Biochemist: The target is a C2 domain-containing protein from Bdelloidea, possibly just one domain of it: MNVIQVNNDLGDNDLEVTILRGINLPVPSGFSSATLETYVMIEFPYPTETPQTGRTRHTVGSINAEYPESEHKFYIKRNDAKFRRLMSRKELKLAVFYKPGFLRSDRPLGTASIKLAALEQTCTIHESVDLFESEHKKKIEGKLEIKLRIKEALGQTKASDILPQRWLVIDRFEESVSSIVHI

The starting nanobody, numbered sequentially like the target, is: QVQLVESGGGSVQAGGSLRLSCAASGNVSIIDRVGWFRQAPGKEREGVAALDLIDDETYYADSVKGRFTVSLDNAKNTVYLQMNSLKPEDTALYYCAARKKVTLDWREDESDYDYWGQGTQVTVSA

Co-folded model of the target and the binder:
Amino acid sequence: MNVIQVNNDLGDNDLEVTILRGINLPVPSGFSSATLETYVMIEFPYPTETPQTGRTRHTVGSINAEYPESEHKFYIKRNDAKFRRLMSRKELKLAVFYKPGFLRSDRPLGTASIKLAALEQTCTIHESVDLFESEHKKKIEGKLEIKLRIKEALGQTKASDILPQRWLVIDRFEESVSSIVHI
Amino acid sequence: QVQLVESGGGSVQAGGSLRLSCAASGNVSIIDRVGWFRQAPGKEREGVAALDLIDDETYYADSVKGRFTVSLDNAKNTVYLQMNSLKPEDTALYYCAARKKVTLDWREDESDYDYWGQGTQVTVSA
Repeated sequence: MNVIQVNNDLGDNDLEVTILRGINLPVPSGFSSATLETYVMIEFPYPTETPQTGRTRHTVGSINAEYPESEHKFYIKRNDAKFRRLMSRKELKLAVFYKPGFLRSDRPLGTASIKLAALEQTCTIHESVDLFESEHKKKIEGKLEIKLRIKEALGQTKASDILPQRWLVIDRFEESVSSIVHI
Repeated sequence: QVQLVESGGGSVQAGGSLRLSCAASGNVSIIDRVGWFRQAPGKEREGVAALDLIDDETYYADSVKGRFTVSLDNAKNTVYLQMNSLKPEDTALYYCAARKKVTLDWREDESDYDYWGQGTQVTVSA
């Protein structure tokens, strides 16, 4: 019998994206690892016409970057068949940018993506994804370590149908799902 | 489409202060940085200061650091440049400019600021 995993700290229609770190990020010509300022842009492909976006704060001085404001929540619609079909076809898009100076536009270091289809079967995706030069062209140095979380896998009955009024009355809850039974 | 209108220029004696305003209108949600530039007669336009609208970071040219301060009034969609301890060398036509938000389908672009105001004159007499 499979044990259902849940992330009880999330609402039914939350998707949390965490940029855990950059790993071995490439250093552009004219910079050093000590002076490189980077940040990560996030694009979640829902709604289709107005994708939701997020951006970390920047960090300096490391090709193994840890970003302030690394957690971003997006709205989803877990009970909508159109939404679930969209997740089966779409990817979360990511890009690392660097800042060459306040007089210059920020420039890309690389892009990454992660498939969202697994959210049908799991409530957590934790992966390191490769960086690419642009639009799935050449793989380049560096990776992003990211985590995506939803309360329950999209293919499961949502837990809130059991106790919806409890969450409206309680300022917060501290329950968490034990990961000891997850693969 | 974003429109930028500068105001607050004028004449002042050396050592004085002025505050410039850059009022933004139109689709302001598409910009992520506002910069101040200046151009003296016979010289190239130069960057003076900038404000990143996303992370609230401020930047200054070395020649104005410590004397100029950039700030934002979100309610009025207005960026200010407070200029203190003005010198005759600060005499110039001052522009505000705005940069579009970076997106994941960015394109190589030689232009670093997309929208420009008409400019406001600052004259500092000895």

Structural biologist: All structures and shifts in binding here are computed, and none is confirmed by measurement.

Biochemist: The first variant changes CDR3 arginine 99 to lysine and aspartate 112 to proline. Arg99 pairs with target Asp106, while Asp112 touches target Leu103, salt-bridges Arg104 and hydrogen-bonds Ser105. Is my colleague right to expect weaker binding?

Structural biologist: No, predicted binding is far stronger, and this becomes the reference. Lys99 keeps the salt bridge and adds packing. Pro112 lies against the same target residues without the polar bonds, perhaps stiffening CDR3 in a fitting shape.

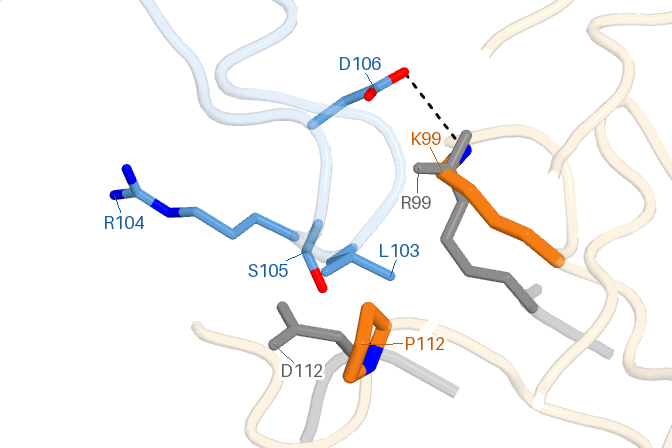
Arginine 99 to lysine and aspartate 112 to proline near target Leu103 to Asp106, with old side chains gray, new ones orange and target residues blue. The close-ups each come from a single predicted structure, whose polar contacts are dashed; some don't hold up in repeat predictions, and the text doesn't count them.

Biochemist: Assume proline 112, resting on target Leu103 through Ser105, goes back to aspartate. Is binding predicted to drop?

Structural biologist: Yes, sharply. Asp112 packs only against target Ser105, and binder Lys99 and Glu108 lose their salt bridges. Proline probably helps position its neighbors.

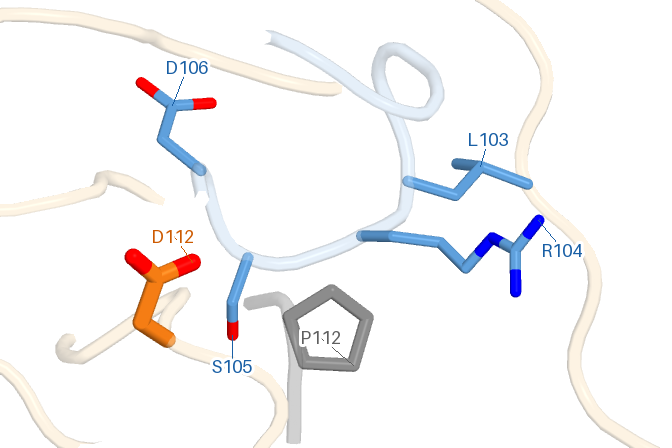
Proline 112 to aspartate, beside target Leu103, Arg104 and Ser105.

Biochemist: Binder Lys99 nestles against target Asp106. Should returning lysine 99 to arginine be avoided?

Structural biologist: Yes, modelled binding drops. Arginine keeps the salt bridge but approaches target Arg55, which may repel it. So both original changes contribute.

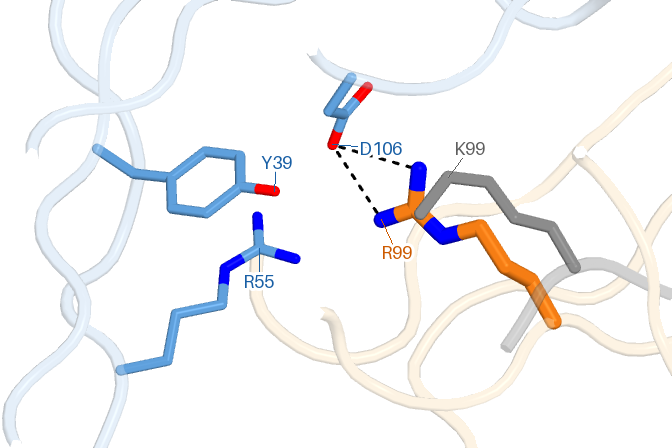
Lysine 99 to arginine, with target Arg55 and Asp106.

Biochemist: Is proline 112 to lysine bad news for its contact with target Leu103 through Ser105?

Structural biologist: Yes, and predicted binding suffers badly. Lysine only grazes target Ser105, probably lacking the ring's snug fit.

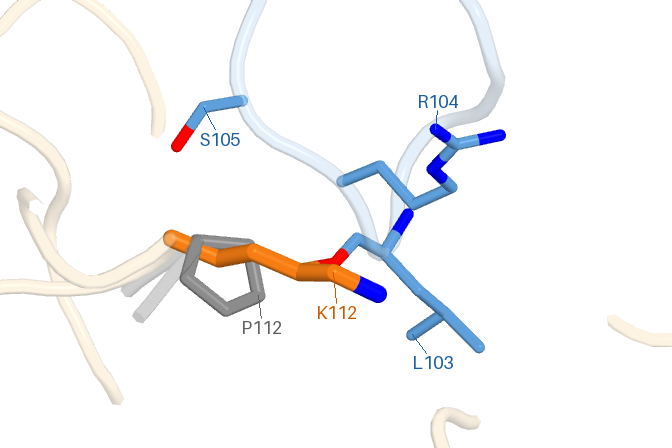
Proline 112 to lysine, near target Leu103 to Ser105.

Biochemist: Is it true that proline 112 to tryptophan, against that same target loop, gives poorer predicted binding?

Structural biologist: Yes, much poorer. Tryptophan merely brushes target Leu103 and Ser105, and binder Lys99 loses its salt bridge. Bulk seems no substitute for shape.

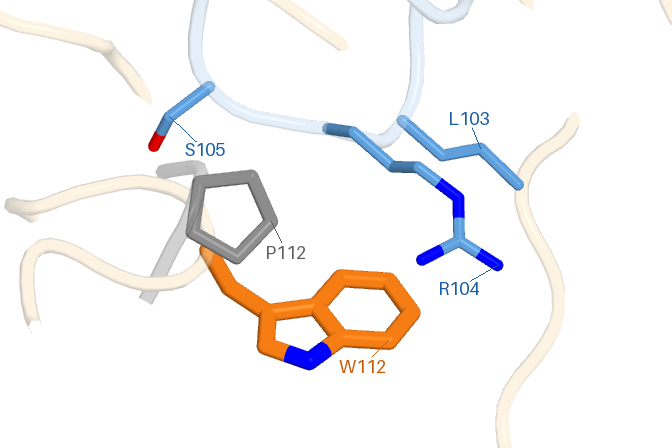
Proline 112 to tryptophan, facing target Leu103 to Ser105.

Biochemist: Suppose we change glutamate 57 to arginine in CDR2 and leucine 104 to isoleucine in CDR3. Glu57 hydrogen-bonds target His58 near the like-charged Glu37; Leu104 covers target Met41, Glu43, Leu94 and Ala95. Does predicted binding fall?

Structural biologist: It does. Arg57 gains a salt bridge to target Glu37 and Ile104 keeps the packing, so the contacts don't explain the loss.

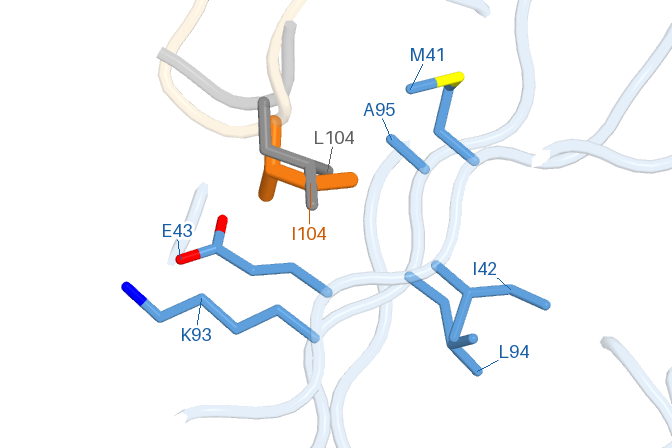
Leucine 104 to isoleucine, among target Met41, Glu43, Leu94 and Ala95.

Biochemist: In CDR1, Arg33 salt-bridges target Asp106 and bonds to the backbone of target Arg104, though near target Lys99. Should we avoid arginine 33 to tyrosine?

Structural biologist: Yes, computed binding weakens. Tyrosine hydrogen-bonds and packs on target Asp106, but that aspartate loses its salt bridges to binder positions 33 and 99. It seems to prefer positive partners.

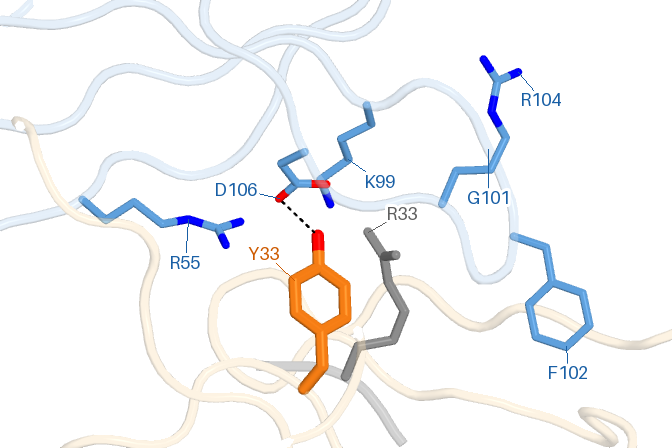
Arginine 33 to tyrosine, with target Lys99, Arg104 and Asp106.

Biochemist: What about aspartate 32 to serine in CDR1, plus leucine 104 to isoleucine? Asp32 pairs with target Arg55 near Asp106, and Leu104 sits on the target's Met41 patch. Bad news?

Structural biologist: Yes, predicted binding suffers greatly. Ser32 makes no lasting contact, while Ile104 shifts from target Met41 toward Ile42. The lost charge pair may matter, but neither change is isolated.

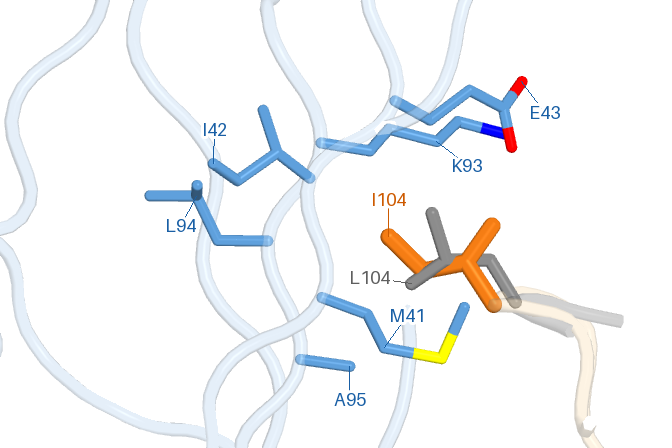
Leucine 104 to isoleucine, with target Met41, Ile42 and Glu43.

Biochemist: Ser111 in CDR3 hardly reaches target Ser105. Does serine 111 to proline bind more poorly in the model, as my colleague suspects?

Structural biologist: No, it is predicted to bind more strongly and becomes the reference. The backbones of binder Pro111 and Glu110 now hydrogen-bond target Ser105. Adjacent prolines may hold this stretch ready to bind.

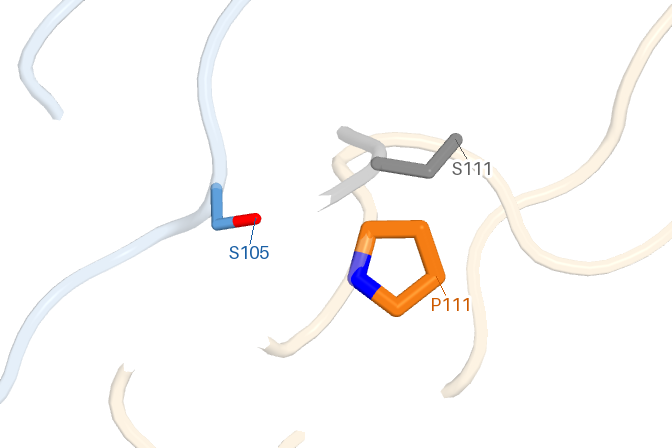
Serine 111 to proline, next to target Ser105.

Biochemist: Assume proline 111 to glutamine and tyrosine 113 to tryptophan. Pro111 bonds to target Ser105, and Tyr113 to the backbone of target Phe102. Is a drop predicted?

Structural biologist: Yes. Trp113 switches to target Leu103, while Gln111 only skims Ser105 and binder Glu110 loses its bond there. That fits a looser loop, though either change could be responsible.

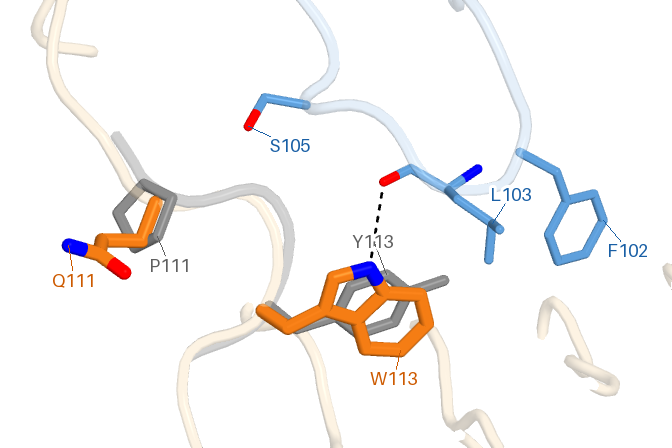
Proline 111 to glutamine and tyrosine 113 to tryptophan, by target Phe102, Leu103 and Ser105.

Biochemist: In CDR2, Ile54 leans on target Arg55 and Arg57. Asp55 salt-bridges target Arg55 and Lys99 and hydrogen-bonds Arg57 and His58. Should isoleucine 54 to aspartate with aspartate 55 to glutamate be avoided?

Structural biologist: Yes, predicted binding plunges. Both acids pair with target Arg55, but Asp54 leaves target Arg57 and Glu55 misses target Lys99. Placement apparently matters more than added charge.

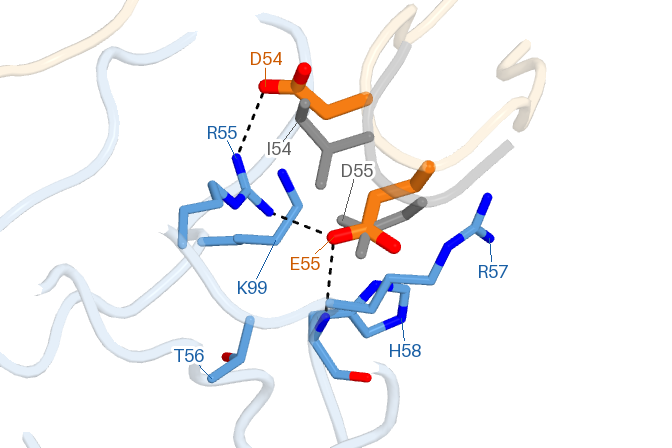
Isoleucine 54 to aspartate and aspartate 55 to glutamate, with target Arg55, Arg57 and Lys99.

Biochemist: Is tryptophan 106 to tyrosine in CDR3, with proline 112 to aspartate, bad news? Trp106 spans target Phe97, Arg107 and Pro108 and bonds to the backbone of target Asp106. Pro112 touches target Leu103 and Arg104.

Structural biologist: Yes, modelled binding is far weaker. Tyr106 keeps target Phe97 and Pro108, trading the backbone bond for one to Arg107. Asp112 salt-bridges target Arg104 but leaves Leu103. Losing this proline was costly before and may suffice here.

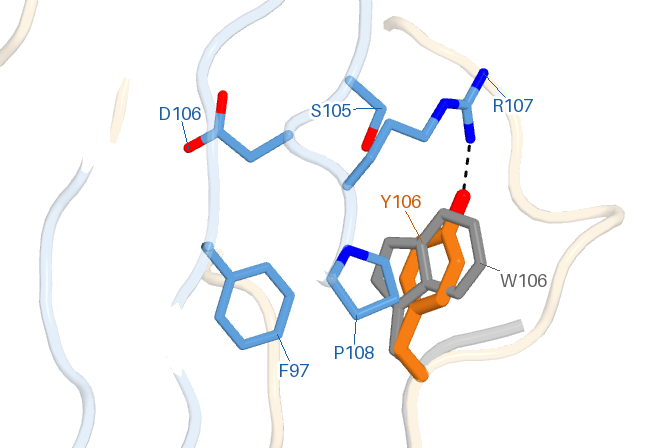
Tryptophan 106 to tyrosine, against target Phe97, Arg107 and Pro108.

Biochemist: Take isoleucine 54 to asparagine with proline 112 to isoleucine. Ile54 contacts target Arg55 and Arg57, and Pro112 target Leu103 and Arg104. Is my colleague right to expect poorer binding?

Structural biologist: Yes, the predicted loss is large. Asn54 keeps only target Arg55. Ile112 retains proline's contacts, so any cost there might lie in backbone shape, but the two effects can't be separated.

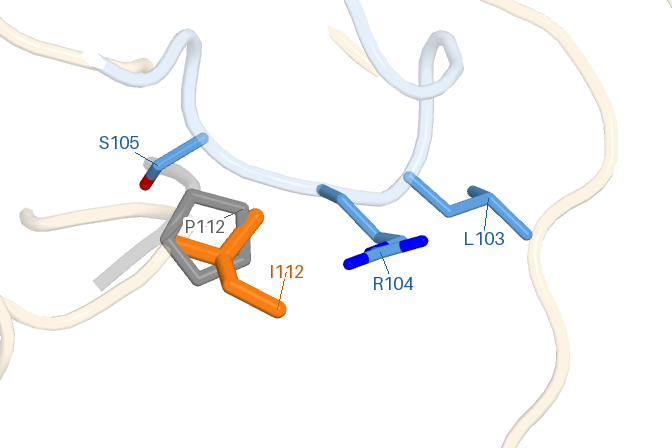
Proline 112 to isoleucine, alongside target Leu103 and Arg104.

Biochemist: Suppose aspartate 55, linking target Arg55, Arg57, His58 and Lys99, changes to histidine alone. Does predicted binding drop?

Structural biologist: Yes, steeply. Histidine bonds to target Thr56 and Arg57 but loses His58 and both salt bridges. A mostly neutral ring probably can't satisfy this basic patch.

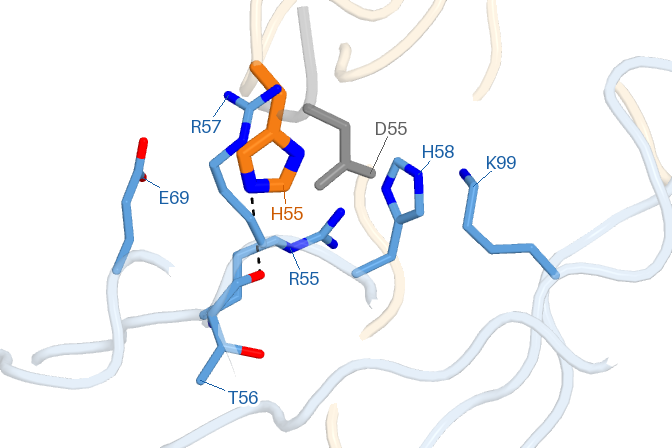
Aspartate 55 to histidine, amid target Arg55 to His58 and Lys99.

Biochemist: Should we avoid tryptophan 106 to leucine, where the ring covers target Phe97, Arg107 and Pro108?

Structural biologist: Yes, computed binding declines. Leucine holds target Phe97 and Pro108 and reaches Thr111, but loses Arg107 and the backbone bond to target Asp106. The broad ring and its hydrogen-bond donor likely both help.

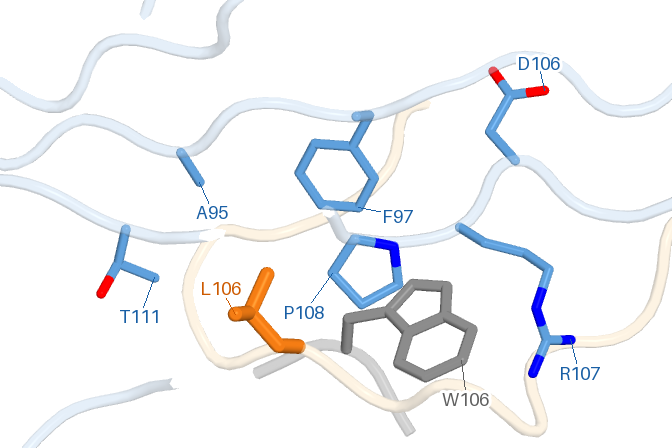
Tryptophan 106 to leucine, with target Phe97, Pro108 and Thr111.

Biochemist: Asp32 pairs with target Arg55, and CDR3 Val102 packs on target Tyr39, Met41 and Phe97. Is aspartate 32 to glycine with valine 102 to threonine bad news?

Structural biologist: Yes, predicted binding suffers heavily. Gly32 has no stable partner, and Thr102 keeps only target Phe97. A lost salt bridge and a hydroxyl on a greasy surface could each contribute.

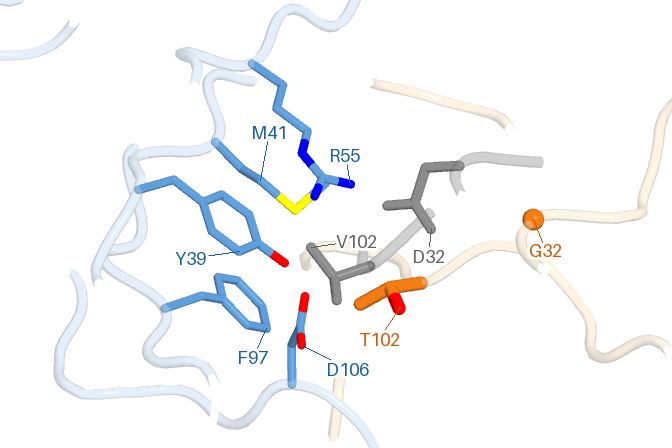
Aspartate 32 to glycine and valine 102 to threonine, with target Tyr39, Met41, Arg55 and Phe97.

Biochemist: Is it true that aspartate 55 to methionine, between target Arg55, Arg57, His58 and Lys99, weakens predicted binding?

Structural biologist: Yes, greatly. Methionine only rests on target Arg57. The lost salt bridges and hydrogen bonds are the likely cause.

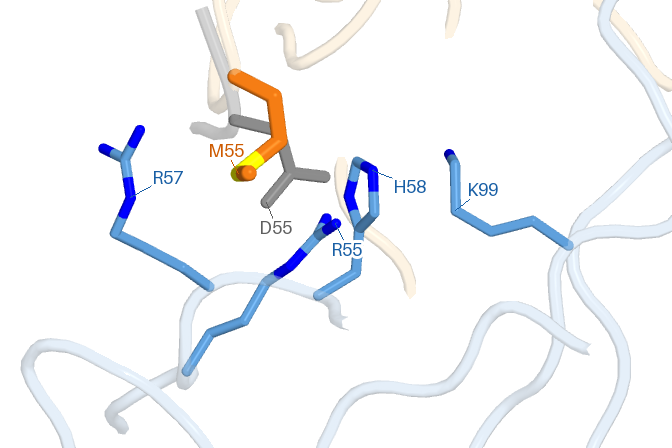
Aspartate 55 to methionine, near target Arg55, Arg57, His58 and Lys99.

Biochemist: Which design comes out best?

Structural biologist: The one carrying arginine 99 to lysine, serine 111 to proline and aspartate 112 to proline. It is predicted to bind far better than the start, with a confidently modelled interface: QVQLVESGGGSVQAGGSLRLSCAASGNVSIIDRVGWFRQAPGKEREGVAALDLIDDETYYADSVKGRFTVSLDNAKNTVYLQMNSLKPEDTALYYCAAKKKVTLDWREDEPPYDYWGQGTQVTVSA

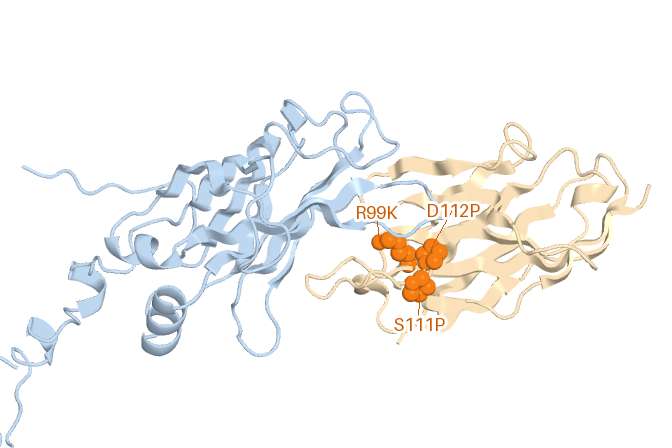
The final complex, with the target pale blue, the binder pale orange and side chains differing from the start as orange spheres.

Biochemist: So what does this target want?

Structural biologist: The predictions favor binder prolines at 111 and 112 against the target's Leu103 to Ser105 loop, Lys99 and Arg33 around target Asp106, and Asp55 between target Arg55 and Lys99. They favor binder Trp106 over target Phe97 and Pro108. Keeping binder Asp32 and the hydrophobic Ile54, Val102 and Leu104 also looks sensible, though those were changed only in pairs. They argue against replacing either proline, removing the charge at binder 33 or 55, shrinking Trp106, or assuming that an extra salt bridge makes up for a poorer fit.